Changing a nanobody one residue at a time against a coiled coil protein

The target is a coiled coil domain-containing protein from Gammaproteobacteria, possibly just one domain of it: MSKSRDQMVAAIKAQLDETNEMLDDLEKKASKASSDAQAKYEEQIAKLQKQSEEVQTKLTEMAKAGEESWRELLAEAEKMRDAFIHSINYFRSQL

The starting nanobody, numbered sequentially along its chain rather than by an antibody scheme, is: QVQLVESGGGLVQPGGSLRLSCAASGIDISLNTVGWYRQAPGKQRELVARSLRYNYTDYADSVKGRFTISRDNDKSTVYLQMNSLKPEDTAVYYCNIRRRHLENPGEPDSWGQGTQVTVSS

Modelled complex:
Amino acid sequence: MSKSRDQMVAAIKAQLDETNEMLDDLEKKASKASSDAQAKYEEQIAKLQKQSEEVQTKLTEMAKAGEESWRELLAEAEKMRDAFIHSINYFRSQL
Amino acid sequence: QVQLVESGGGLVQPGGSLRLSCAASGIDISLNTVGWYRQAPGKQRELVARSLRYNYTDYADSVKGRFTISRDNDKSTVYLQMNSLKPEDTAVYYCNIRRRHLENPGEPDSWGQGTQVTVSS
């Protein structure tokens, strides 16, 4: 049995918020780095910021969706969340 | 309450320049993604430029090298410098602000009312 929309939105939101806290730390470190180090991280951090915004957009769409459309949005939101979490963890492992 | 007011649009010849401004109130723009979107007649609204937190930027391919987004966090103002304008840039331009951490997942972005940019000979 699938969970209600509200439960699934809350679960994805919790994961997004947790992953965004990690991204906030990376953004601060990259913005304060020397010019050589900052250039190295610039493209990667911008990509992660864009992924975060994409997940947030999908979550907002899912939270607003009617009963018949939210399940399709759920599949996309989960896929995008997983990709974002993977990207964050990979970048952190390179530090 | 967040309010966004765009200005600086108008009529300009191809090759010309315009500088758009967006005055924001009710929000600290330094903590947020700010951006410019545009909508031409009969088309969907599309991203033009956004300024991510800590001064990282993102541009649509069609405007790279011609448009520059900037912000003045102290004045709560976002700018779009548009150079080498083309007829294809004709659209209503909208200012946008998004918070990364939503208190309410259904919360929409903040949008301005738009300013018309027309590029014609």

Every structure and binding effect described here is a computed prediction, not a measurement.

Round 1 changes the binder's Tyr54 to Ser, which is predicted to impair binding severely. In CDR2, the tyrosine lies against the target's Glu27 and Ser31. Serine keeps a hydroxyl but probably lacks the reach and surface to cover that patch. The variant has no reliable modelled pose, and the starting sequence remains the working design.

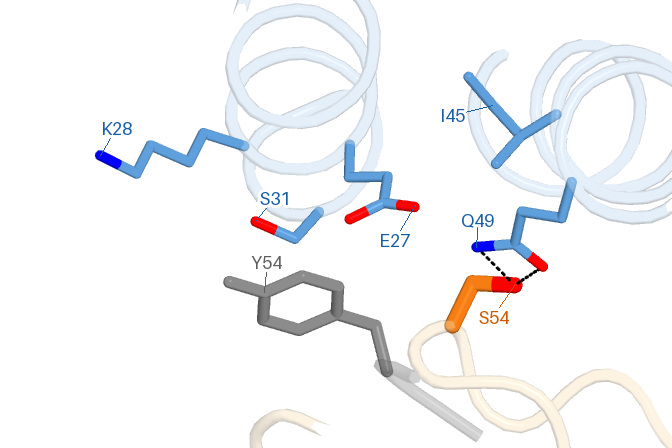
Tyr54 to Ser near the target's Glu27, Lys28 and Ser31, with the old side chain gray, the new one orange and target residues blue. Only one of the repeated predictions is pictured each time, with dashes for its possible hydrogen bonds; the discussion ignores those that don't recur across predictions.

Round 2 changes Leu52 to Ser, also in CDR2, for a large predicted loss. The leucine rests on the target's Gln49, and a small polar replacement would plausibly leave a gap there. With no dependable pose to inspect, that is only an inference. Leu52 stays.

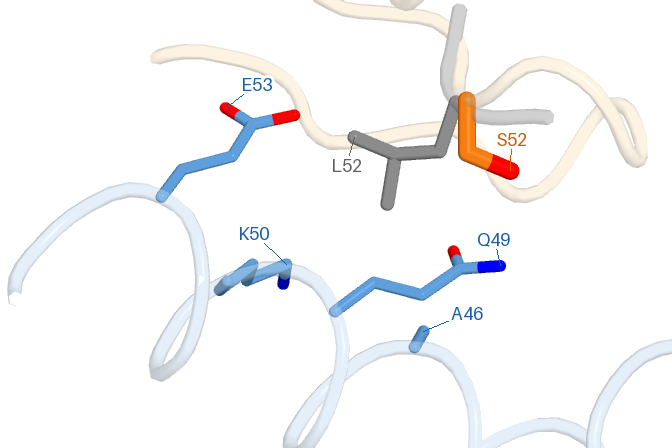
Leu52 to Ser, overlaid on the earlier pose, near the target's Ala46, Gln49 and Glu53.

In round 3, Thr33 to Val in CDR1 makes the modelled interaction much weaker. Threonine both touches the target's Glu53 and hydrogen bonds to it. Valine has nearly the same shape but no hydroxyl, which suggests the polar group matters, though the variant's placement is too uncertain to confirm it. The change is dropped.

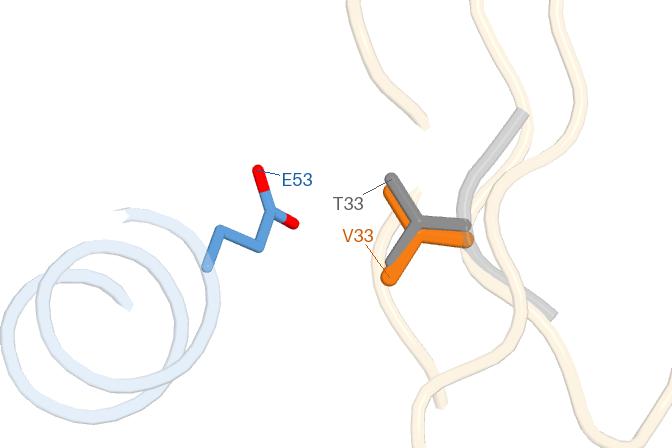
Thr33 to Val beside the target's Glu53.

Round 4 changes Tyr56 to Phe in CDR2 and is predicted to improve binding. Tyrosine contacts the target's Glu42, Ile45, Ala46 and Gln49. Phenylalanine keeps the first two and trades the others for Ala30, Ser31 and Gln38, so shedding the hydroxyl seems to let the ring settle between two helical stretches.

The rest of the binder adjusts too. Its Thr57 gains backbone and side-chain hydrogen bonds to the target's Glu42, and its Asp58 now meets Ala46. In exchange, its Thr33 lets go of Glu53 and its Arg53 loses a salt bridge to Glu27. The gain may reflect this whole rearrangement, and Phe56 enters the working design.

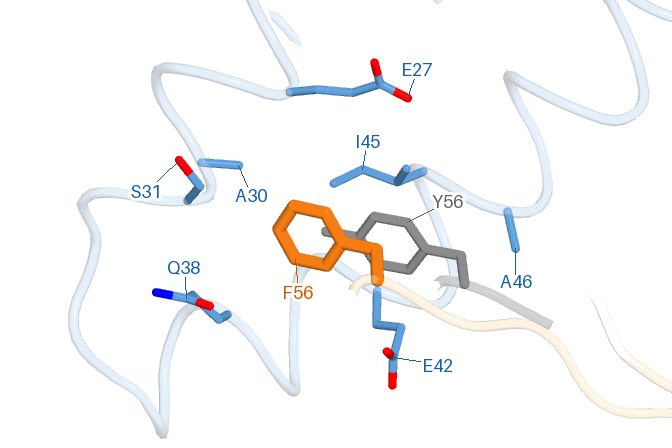
Tyr56 to Phe among the target's Ala30, Ser31, Gln38, Glu42 and Ile45.

Round 5 changes Gly106 to Arg in CDR3, and the result is a large predicted loss. Glycine only grazes the target's Thr60 and Ala63, so lost contacts explain little, and the variant cannot be placed with confidence. Arginine may crowd the site or disfavor a turn that glycine allows. Gly106 is kept.

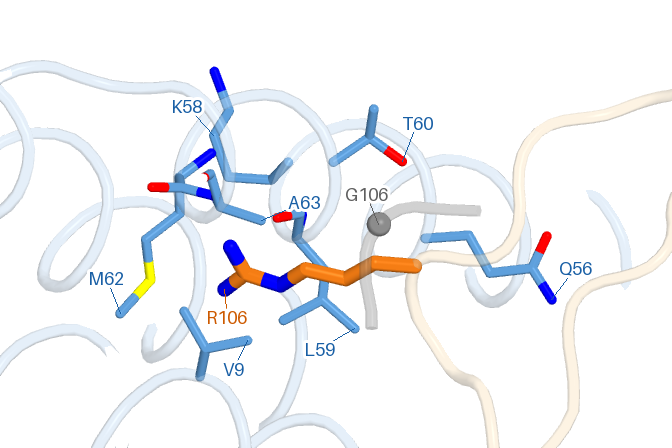
Gly106 to Arg, overlaid on the earlier pose, near the target's Leu59, Thr60 and Ala63.

With Arg100 to Pro in round 6, the modelled interaction gets far weaker. This CDR3 arginine forms salt bridges with the target's Asp24 and Glu27, hydrogen bonds to Gln49, lies along Asn20 and Leu23, and bonds to Asn20 through its backbone. Proline has neither the charge nor the length to stand in, and it constrains the loop. No credible pose emerges, and Arg100 stays.

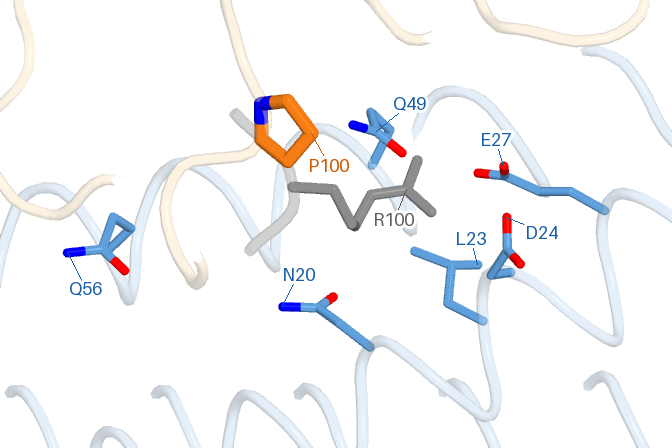
Arg100 to Pro near the target's Asn20, Leu23, Asp24, Glu27 and Gln49.

Round 7 changes Tyr54 to Met and is predicted to impair binding sharply. In the working design, the ring covers the target's Glu27, Lys28 and Ser31. Methionine is sizeable but flexible and, like serine, yields no trustworthy pose. Together they suggest that this patch prefers a broad aromatic face, perhaps with its hydroxyl, so tyrosine is retained.

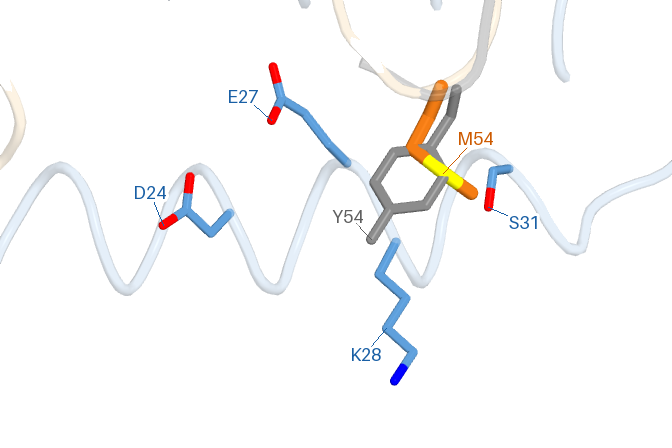
Tyr54 to Met, overlaid on the earlier pose, near the target's Glu27, Lys28 and Ser31.

Round 8 changes Phe56 to Lys, giving a heavy predicted loss. Lysine might seem a good partner for the target's Glu42, but it gives up the ring that also meets Ala30, Ser31, Gln38 and Ile45. A thin, charged chain probably fills that partly nonpolar space poorly. Its pose is unresolved, and the change is discarded.

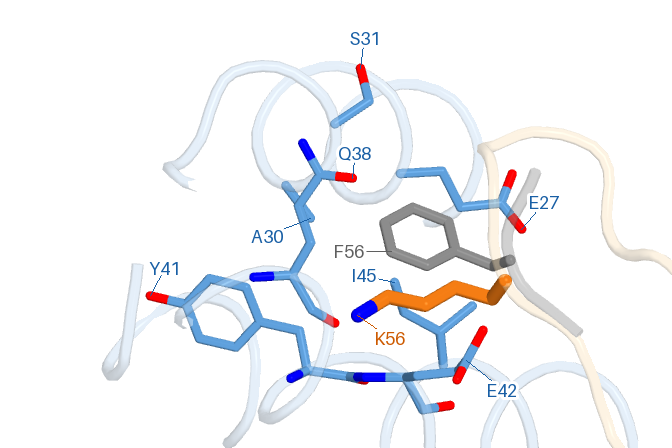
Phe56 to Lys, overlaid on the earlier pose, near the target's Ala30, Gln38, Glu42 and Ile45.

In round 9, Leu52 to Gly leaves the modelled interaction much weaker. Leucine now touches the target's Ile45 as well as Gln49, and glycine has no side chain to offer either. The model finds no convincing arrangement, as with serine, so nonpolar bulk looks useful here. Leu52 remains.

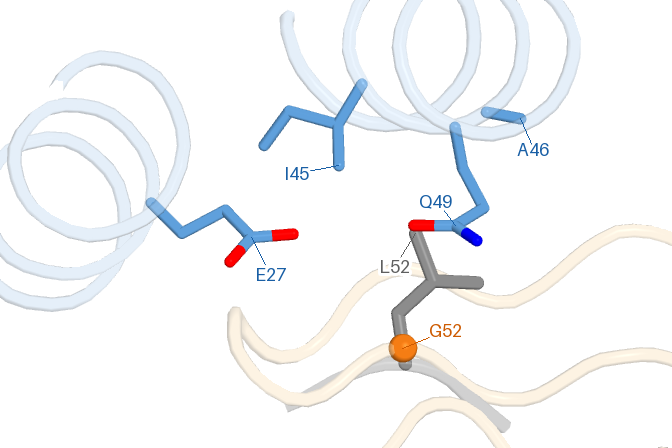
Leu52 to Gly, overlaid on the earlier pose, near the target's Ile45 and Gln49.

Round 10 changes Phe56 to Pro, which is predicted to impair binding greatly. Proline's small ring is tied to the backbone and is unlikely to span the target from Ala30 to Ile45 as phenylalanine does. It could also distort CDR2, but there is no reliable pose to check. Phe56 is kept.

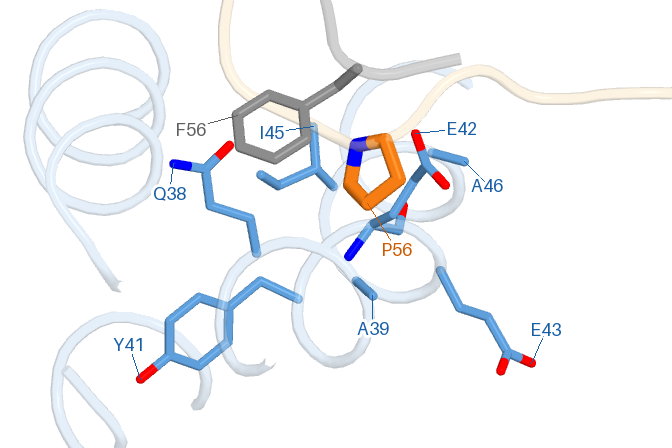
Phe56 to Pro, overlaid on the earlier pose, near the target's Gln38, Glu42 and Ile45.

Round 11 changes the binder's Thr57 to Glu, and a large predicted loss follows. This CDR2 threonine hydrogen bonds to the target's Glu42 through both backbone and side chain. Glutamate replaces the donor hydroxyl with a negative charge, so repulsion is a likely cause, although the new geometry is uncertain. The working design keeps threonine.

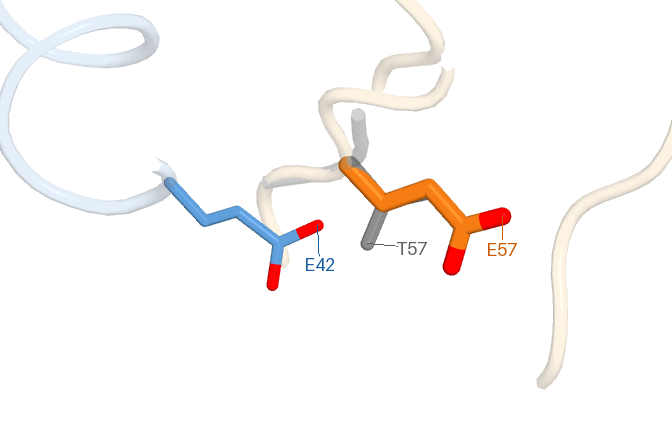
The binder's Thr57 to Glu, overlaid on the earlier pose, beside the target's Glu42.

Round 12 changes Arg100 to Thr, and the modelled interaction weakens drastically. Threonine merely brushes the target's Asp17, abandoning arginine's contacts with Asn20, Leu23, Asp24, Glu27 and Gln49. Its CDR3 neighbors loosen too: Arg99 and Leu102 lose contacts with the target's Gln56, and His101 stops resting on Asn20.

New contacts do appear, from the binder's Tyr37, Arg50 and Tyr54 to the target's Glu53, Gln49 and Asp24 respectively, but they evidently fall short of compensating. Arginine seems to anchor the surrounding loop, and it stays.

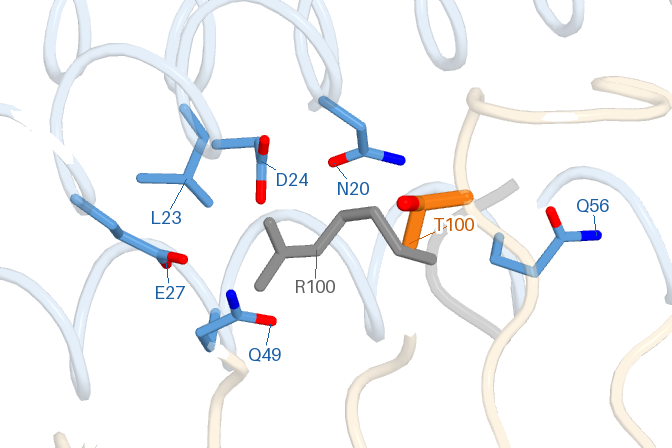
Arg100 to Thr near the target's Asn20, Leu23, Asp24, Glu27 and Gln49.

In round 13, Phe56 to Gln is predicted to impair binding. The glutamine hydrogen bonds to the target's Glu42 and touches Ala46, but gives up the ring's wider footprint. The binder's Thr33 and Arg53 regain their bonds to Glu53 and Glu27, while its Thr57 loses both bonds to Glu42 and its Tyr54 leaves Lys28. This partly undoes the rearrangement of round 4. The polar contacts may explain why the loss is smaller than with lysine or proline, but Phe56 stays.

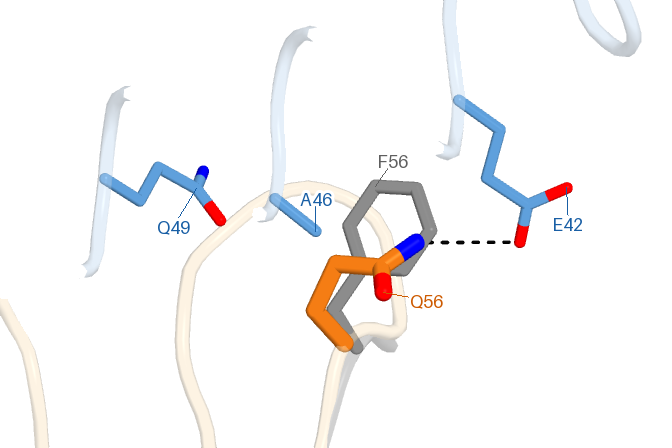
Phe56 to Gln, with the old binder overlaid on the new pose, near the target's Glu42, Ala46 and Gln49.

Round 14 changes His101 to Tyr in CDR3, for a large predicted gain. Histidine lies against the target's Asp17, Asn20 and Glu21 and hydrogen bonds to Asp24. Tyrosine preserves all of this and adds hydrogen bonds to the backbone of Asn20 and Glu21. A longer aromatic side chain with a hydroxyl appears to suit this polar, acidic stretch of helix, covering its surface while reaching more partners. The working design now carries both Phe56 and Tyr101.

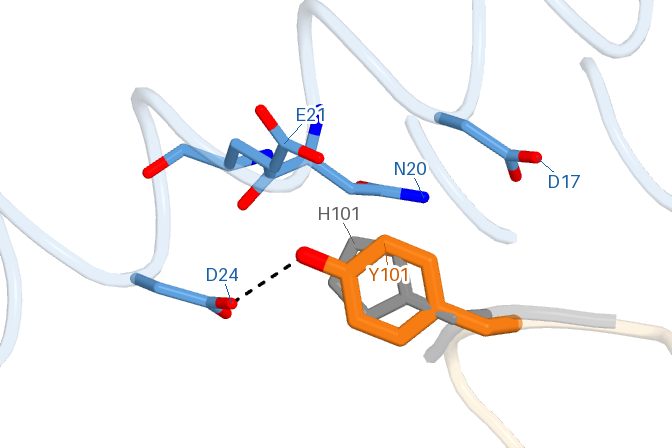
His101 to Tyr against the target's Asp17, Asn20, Glu21 and Asp24.

Round 15 changes Tyr101 to Leu, and the modelled interaction becomes far weaker. Leucine still touches the target's Asp17 and Glu21, but it loses the packing on Asn20 and every hydrogen bond tyrosine makes. Histidine and tyrosine both pair a ring with a polar group, so nonpolar bulk alone seems a poor match here. Tyr101 is retained.

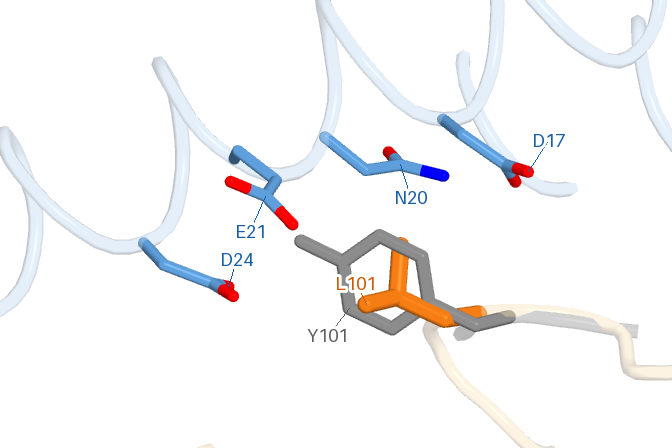
Tyr101 to Leu against the target's Asp17, Asn20, Glu21 and Asp24.

Round 16 changes Arg100 to Thr, this time alongside Tyr101, and produces a large predicted loss. A short, neutral side chain cannot supply the salt bridges to the target's Asp24 and Glu27, and here no dependable pose is found. The improved neighbor apparently does not make arginine dispensable, so the change is set aside.

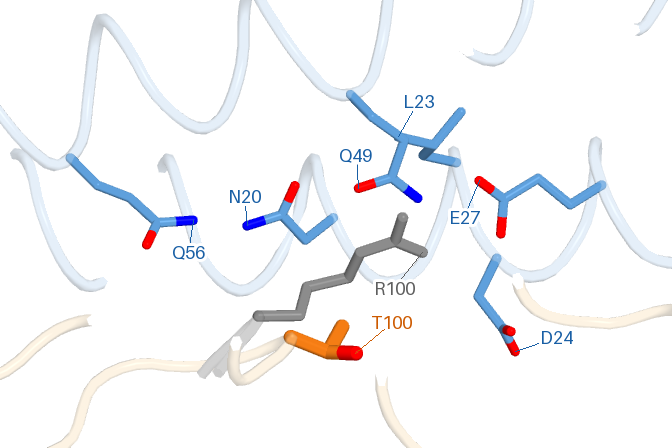
Arg100 to Thr near the target's Asn20, Asp24, Glu27 and Gln49.

In round 17, Asp109 to Pro in CDR3 is predicted to impair binding severely. Aspartate makes only glancing contact with the target's Gln56, and the variant's pose is uncertain, so the contacts do not explain the result. Proline might disturb the loop's shape. Asp109 stays.

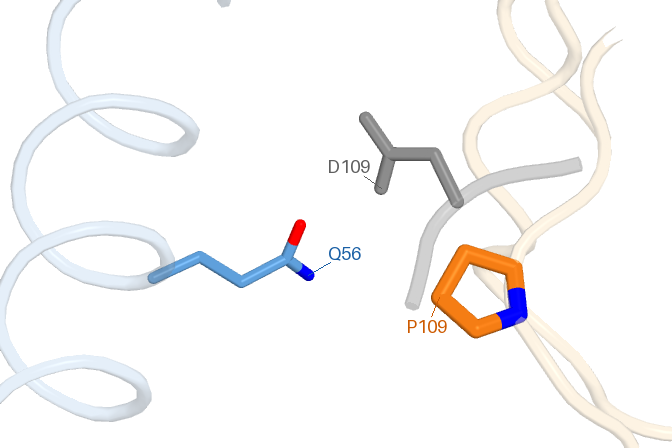
Asp109 to Pro, overlaid on the earlier pose, near the target's Gln56.

Round 18 changes Phe56 to Ile, with a steep predicted loss. Of the ring's target partners, isoleucine keeps only Glu42. The binder's Leu52 also slips off Ile45, and its Thr57 loses both bonds to Glu42. Since isoleucine falls further than polar glutamine did, being hydrophobic is not enough, and a flat ring's shape and reach probably matter more. Phe56 remains.

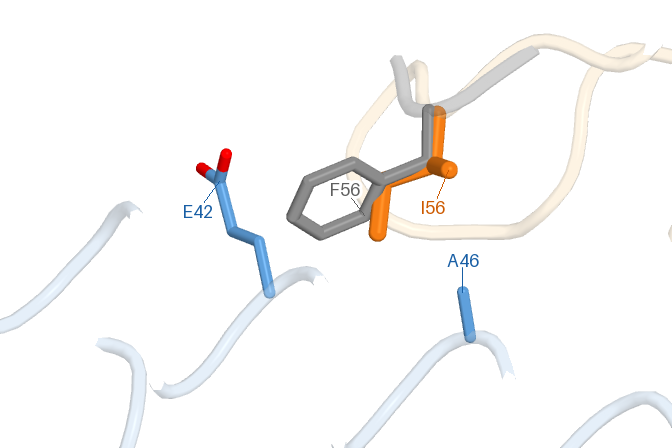
Phe56 to Ile, with the old binder overlaid on the new pose, near the target's Glu42 and Ala46.

Round 19 changes Asp58 to Pro in CDR2, and the modelled interaction gets much weaker. Both residues touch the target's Ala46, so the visible differences lie elsewhere: the binder's Thr57 loses its side-chain bond to Glu42, and Tyr101 loses its bond to the backbone of Asn20. Proline may strain the local backbone and shift how the nanobody sits. Asp58 is kept.

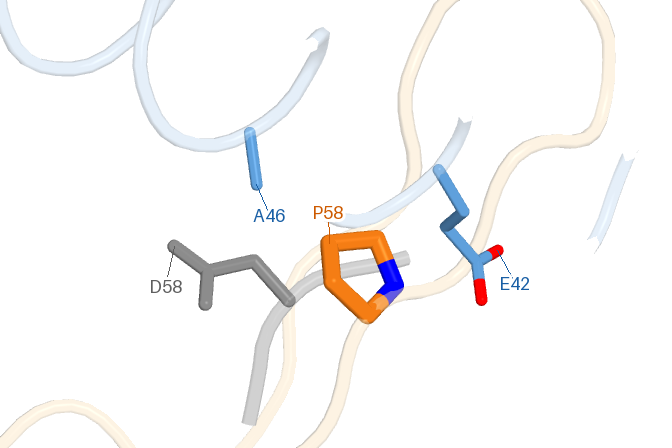
Asp58 to Pro near the target's Glu42 and Ala46.

The best design overall comes from round 14 and carries Tyr56 to Phe and His101 to Tyr. It has a confidently modelled interface and a large predicted gain over the start. Its sequence is: QVQLVESGGGLVQPGGSLRLSCAASGIDISLNTVGWYRQAPGKQRELVARSLRYNFTDYADSVKGRFTISRDNDKSTVYLQMNSLKPEDTAVYYCNIRRRYLENPGEPDSWGQGTQVTVSS

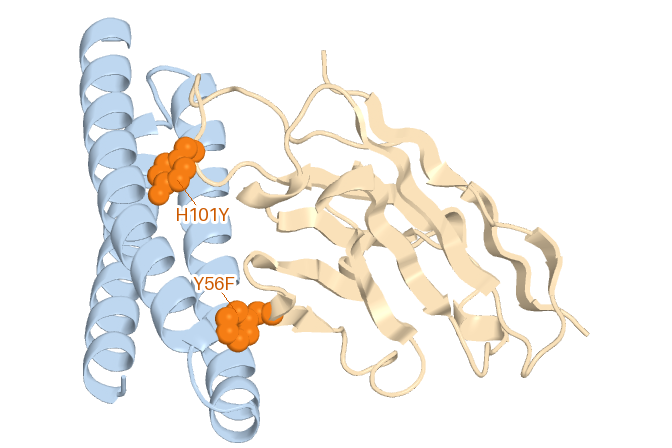
The whole final complex, with the target pale blue, the binder pale orange and the side chains that differ from the start as orange spheres.

Against this target, the predictions favor a binder that grips the helices mainly through CDR2 and CDR3. The target's acidic stretch from Asp17 to Glu27 is best met by positive charge and hydrogen bonding: Arg100 bridging Asp24 and Glu27, next to the polar ring of Tyr101. In CDR2, they favor Tyr54 over the target's Glu27, Lys28 and Ser31, the flat nonpolar ring of Phe56 between Ala30 and Ile45, and the bulk of Leu52 on Ile45 and Gln49. Hydroxyls appear useful at the binder's Thr57, facing Glu42, and Thr33, which ends up bonded to Gln49.

The binder's Arg50 and Arg53 add salt bridges to the target's Glu53 and Asp24, while its Arg98, Arg99, Leu102 and Pro105 extend the contact to Val9, Lys13, Gln56 and Thr60, though none of these was varied. The predictions argue against replacing the interface rings with nonaromatic side chains, shrinking Leu52 or Arg100, and putting a negative charge opposite Glu42. They also disfavor arginine at binder position 106 and proline at 56, 58, 100 or 109, even where the original residue hardly meets the target.